The target was a bacterial DUF1643 domain-containing protein.

Target sequence: MKSSAIFSEDRQYRYLLEREWDSTRPNVLFICMNPSIANETENDPTATRCINFAKSWGFGSLSMMNLYAYIDTYQKNMWNDDVDPVGVDNDIKIIEVAKKSDKVVVAWGNNVFHHRAKELFNKLSKENIELWCFKINKSGMPAHPLYQKGDTVLIKYEIT

Starting minibinder sequence: MRELSEKDREIIRAIAEEMIENDNIDEDEFDELLKKNGIAEEDYFFAYAEMEEAWDEYVRRRRR

Every structure and every judgment about binding here came from computation, not from experiment.

The first variant, E27->T + D31->L, was predicted to weaken binding greatly relative to the parent sequence, the best design so far. Binder E27, in helix 2, had hydrogen-bonded to target N137 and the backbone of N110 and H144 while resting against G109 and Y147. Binder D31 had also bonded to target N110. Threonine was probably too short for this network, and a leucine side chain cannot hydrogen-bond. No reliable complex emerged.

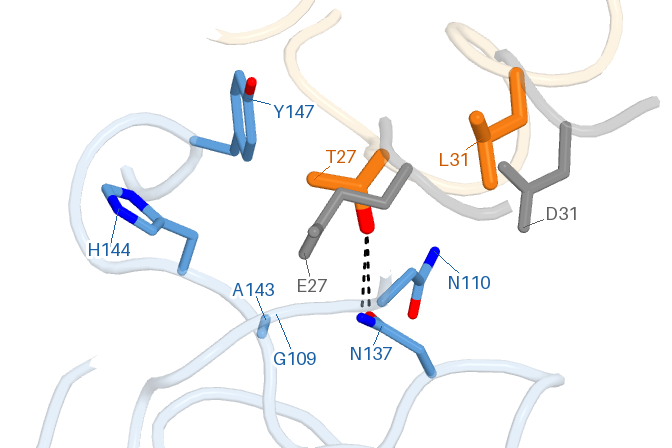
E27->T + D31->L near target N110, N137 and H144, with old side chains gray, new ones orange and target residues blue. Throughout, dashed lines are the polar contacts of just the one model drawn; only those that persist from model to model count as bonds in the text.

E27->K + E52->R made the design far less likely to bind, by the model. Both edits reversed a charge, and the binder's placement became uncertain. Lysine cannot accept hydrogen bonds as binder E27 could, while arginine may have disturbed the bond from binder E52 to target Q75.

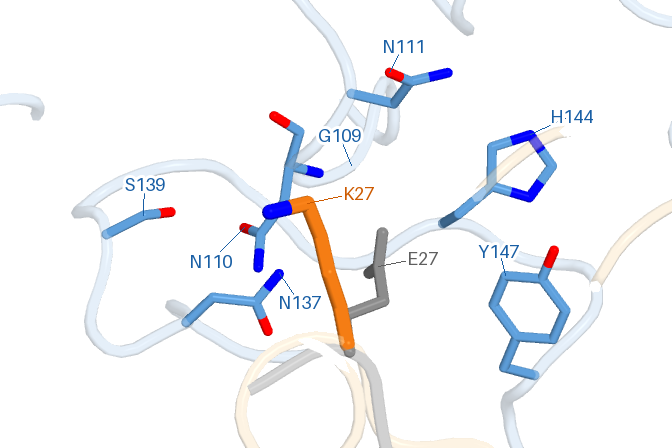
E27->K, overlaid on the parent pose, near target N110, N137 and H144.

A large loss of binding was predicted for D28->A + Y44->T. Binder D28 had hydrogen-bonded to target N110 and the K138 backbone, whereas binder Y44 had only grazed target N111. Removing the carboxylate seemed the likelier cause, although there was no dependable structure to inspect.

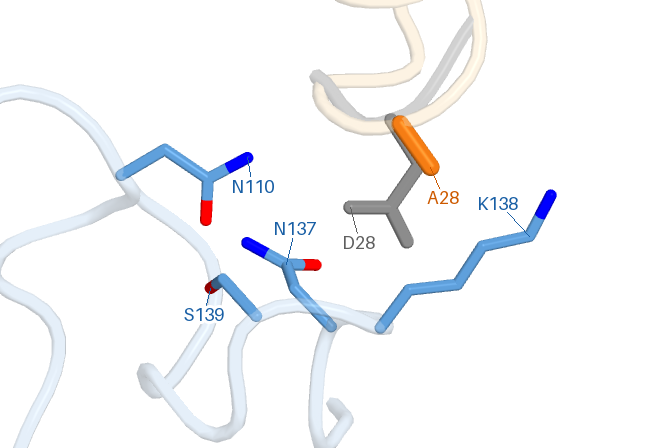
D28->A, overlaid on the parent pose, beside target N110, N137 and K138.

With D23->Y + E27->S, binding was much less likely, by the model. Binder D23 had occupied a loop without lasting target contact. The failure to find a settled orientation therefore pointed toward serine, probably too short to bridge target N110, N137 and H144.

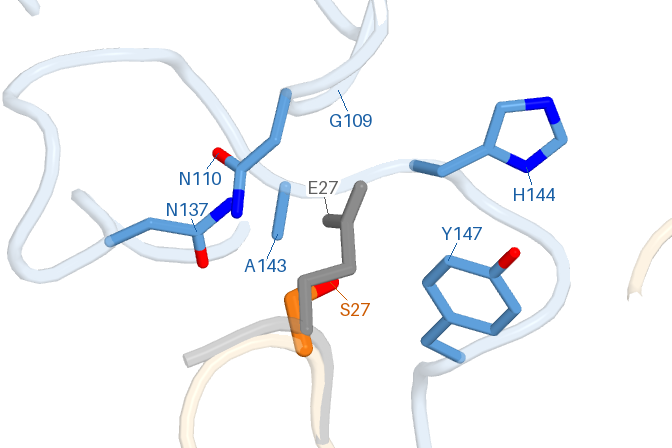
E27->S among target N110, N137, H144 and Y147.

D28->G + F45->Y was predicted to weaken binding sharply. Binder F45, in helix 3, had nestled among target W79, N111, V112 and F113, a largely nonpolar patch where a hydroxyl might be costly to bury. Glycine removed the carboxylate of binder D28 and may have loosened helix 2. The complex was too uncertain to distinguish these explanations.

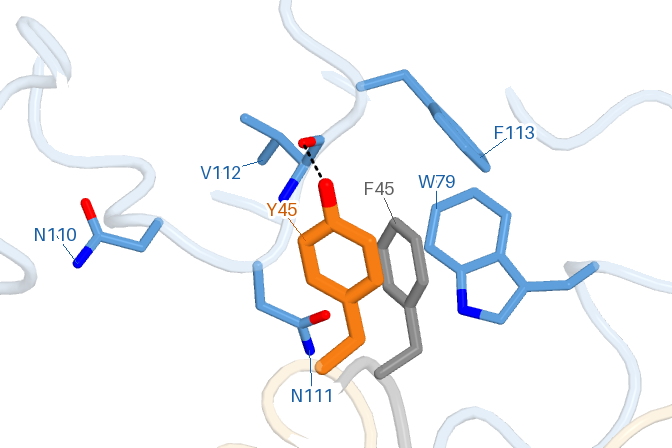
F45->Y against target W79, N111, V112 and F113.

The variant M1->F + E53->P was far less likely to bind, by the model. Binder M1 had touched target N80, and binder E53 had lain against target Y74 while forming a salt bridge with K76. Proline removed that charge and probably distorted helix 3. The binder could not be placed reliably.

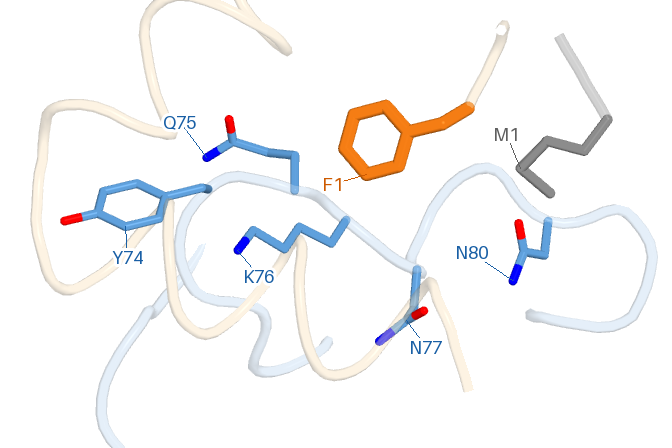
M1->F, overlaid on the parent pose, near target K76 and N80.

For D26->E + M51->W, the prediction was weaker binding. Binder D26 had formed a salt bridge with target K135, and binder M51 had leaned on target Y147. Glutamate kept the charge but changed its reach, and tryptophan may have crowded the tyrosine. No trustworthy arrangement was available to check either idea.

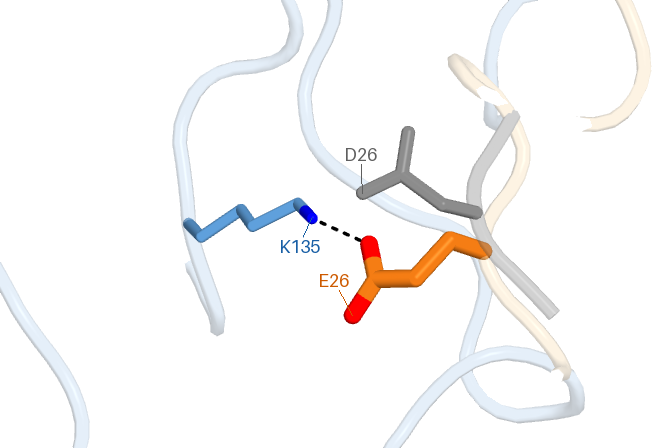
D26->E beside target K135.

E27->S + E53->A lowered the modelled likelihood of binding. The edits removed carboxylates from separate regions, one facing target N110, N137 and H144, the other target K76. Losing those polar contacts plausibly explained why the complex was poorly defined.

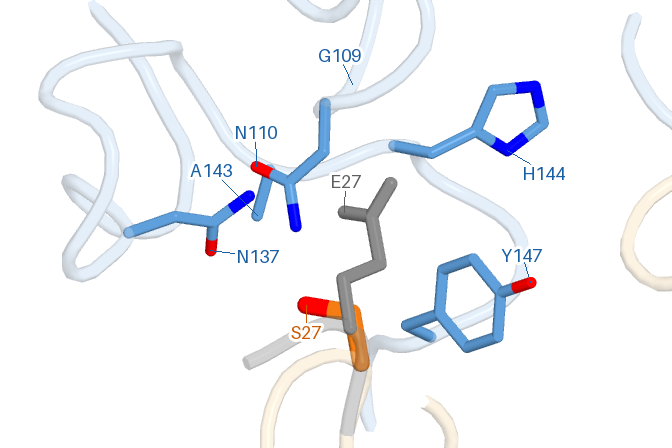
E27->S near target G109, N110, N137 and H144.

M1->P + Y48->L was predicted to strengthen binding greatly, and the variant became the parent sequence. Proline kept the contact with target N80. Binder Y48 had rested on target N111, but leucine instead met target M33 and H144, and the binder shifted. Binder D28 gained a salt bridge to target K135, while binder F30 and F46 reached target Y147 and Q75, respectively. In exchange, binder E52 lost target Y74 and Q75, and binder D56 lost its hydrogen bond to Y74. The smaller, nonpolar leucine may have allowed closer seating, though neither edit was tested alone.

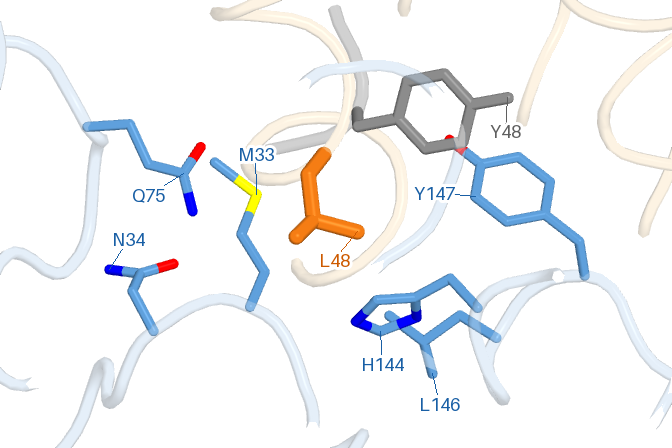
Y48->L, with the old binder overlaid on the new pose, near target M33 and H144.

Against this parent, E27->N + F46->Y was less likely to bind, by the model. Asparagine still bonded to target N137 and touched Y147, but lost the backbone bonds to N110 and H144, suggesting that a shorter, neutral amide could do only part of glutamate's job. Binder Y46 lost contact with target Q75, and binder D28 lost its bond to target N110. A new bond from binder E53 to target Y74 evidently did not compensate.

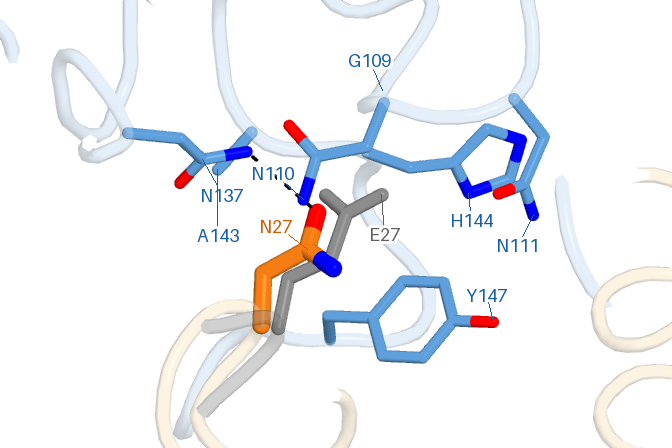
E27->N among target N110, N137, H144 and Y147.

Much weaker binding was predicted for I25->N + D26->W. In this binder loop, I25 had offered a nonpolar surface to target Y147, and D26 a negative charge to target K135. The edits removed both properties, which may be why no convincing complex formed.

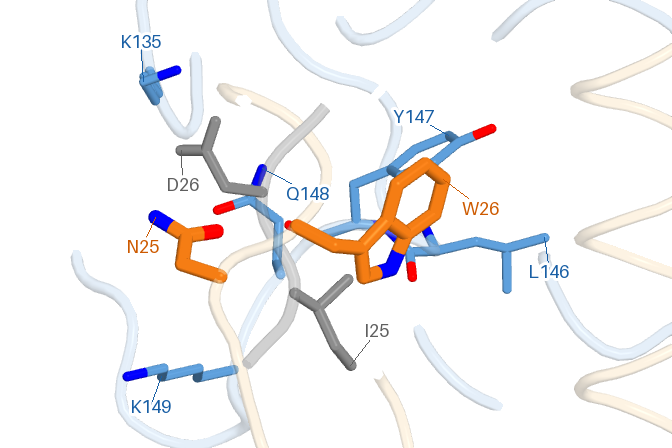
I25->N + D26->W, overlaid on the parent pose, near target K135 and Y147.

D23->N + F45->A was predicted to weaken binding. Binder position 23 merely brushed target K149 with either side chain. Alanine, however, only skimmed target Q75, W79 and N111, where phenylalanine had fitted against W79, N111, V112 and F113. The vacated patch was the likely cost, despite an added hydrogen bond from binder E53 to target Y74.

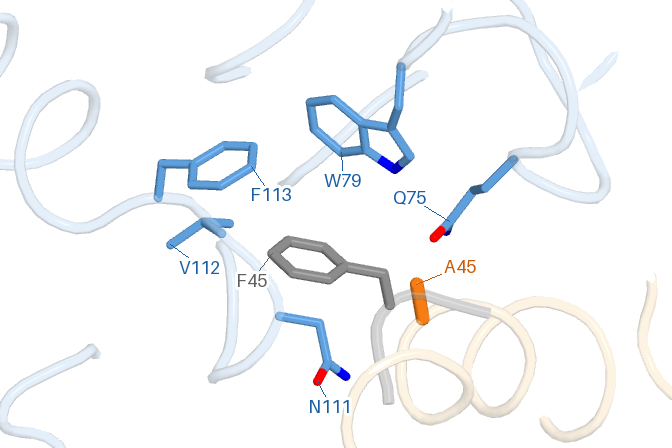
F45->A beside target W79, N111, V112 and F113.

I25->L + Y44->L made binding more likely, by the model, and both edits were carried forward. Binder L25 still lay against target Y147, and binder L44 kept a backbone hydrogen bond to target N111. Elsewhere, binder D31 gained a bond to target N111, and target W79 acquired a backbone bond from binder F45 and contact with F46. Binder D28, F46 and A49 lost their links to target K135, Q75 and Y74, respectively. The edited residues' own contacts did not explain the gain, which may have reflected a small readjustment toward target W79.

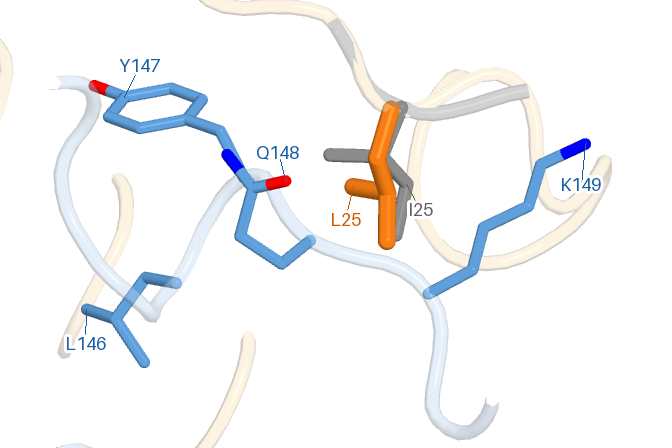
I25->L near target L146, Y147 and Q148.

K35->M + A49->G was predicted to strengthen binding, and both edits joined the parent sequence. Binder position 35 had no sustained target contact before or after. Binder A49 had none either, but glycine formed a backbone hydrogen bond to target Q75, perhaps because losing the methyl group let helix 3 approach more closely. Binder L25, F46 and E50 gained contacts with target Q148, Q75 and Y74, respectively, while binder L44 lost its bond to target N111. An indirect contribution from methionine could not be excluded.

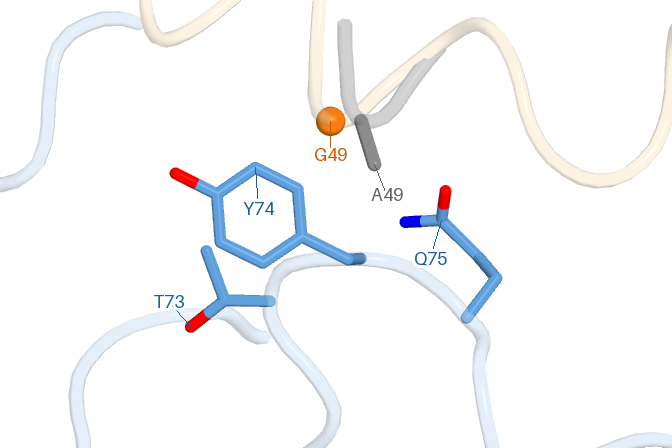
A49->G beside target T73, Y74 and Q75.

By the model, E27->Y + L48->S left the design far less likely to bind. Tyrosine was probably too bulky for the polar site around target N110, N137 and H144, and serine offered little nonpolar surface to target M33. The binder's position was unresolved.

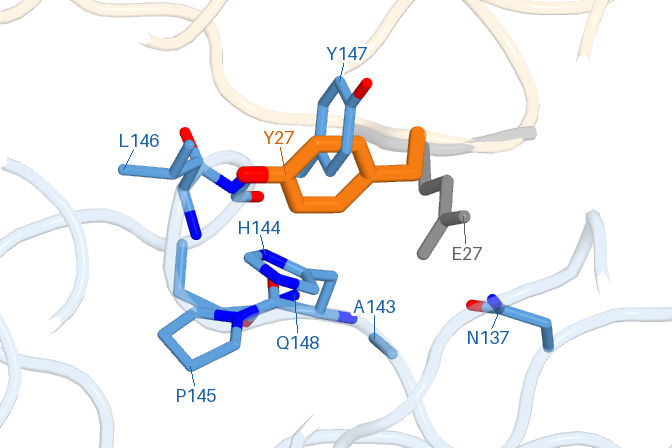
E27->Y, overlaid on the parent pose, near target N137, H144 and Y147.

E29->D + D31->E was predicted to weaken binding, although both edits conserved charge. Binder position 29 still made no stable contact, and binder E31 kept the hydrogen bonds to target N110 and N111 while pressing against N110. Binder P1, M19 and L44 gained contacts with target N80, Y147 and N111, respectively. However, binder L25 left target Y147 and Q148, and binder F45 lost its backbone bond to target W79. The longer acid may have nudged the interface out of register.

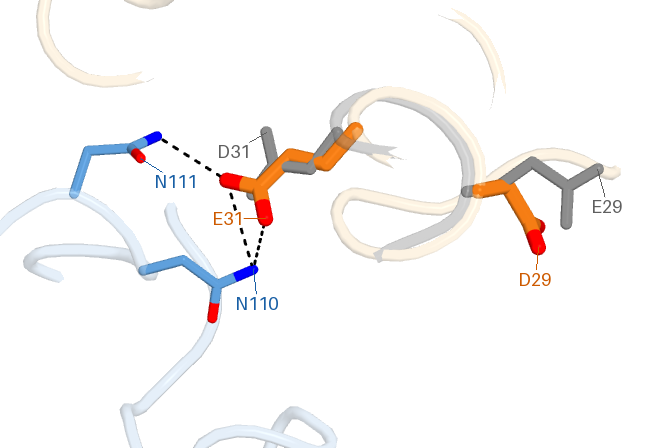
E29->D + D31->E with target N110 and N111.

The best design overall carried M1->P + I25->L + K35->M + Y44->L + Y48->L + A49->G. By the model, it was far more likely to bind than the starting design, and its interface was predicted with confidence.

Final sequence: PRELSEKDREIIRAIAEEMIENDNLDEDEFDELLMKNGIAEEDLFFALGEMEEAWDEYVRRRRR

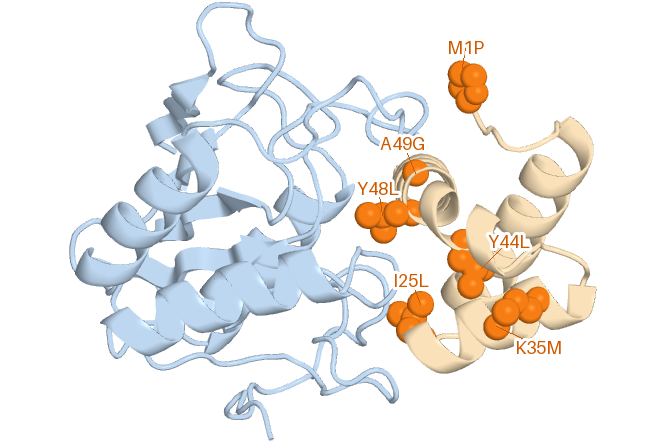
The final complex, with the target pale blue, the binder pale orange and side chains that differ from the start as orange spheres.

The predictions favored a binder that met the target's loops with precisely placed acids and fitted nonpolar groups. Binder E27 bridged target N110, N137 and H144, supported by aspartates at binder positions 28 and 31, while binder D26 and E32 paired with target K135 and K138. Every variant that replaced E27 fared worse, although each carried another edit too.

For packing, the preferred binder residues were L25 against target Y147, F45 in the patch around target W79 and F113, and L48 against target M33 and H144, with G49 apparently leaving room for a backbone bond to target Q75. Further along helix 3, binder M51 and W55 covered target L146, and binder E53 bonded to target Y74. Within the limits of paired edits, the predictions argued against removing, reversing or resizing the contacting acids, placing small polar residues at binder positions 25 or 48, shrinking or hydroxylating F45, enlarging M51, and putting proline in helix 3.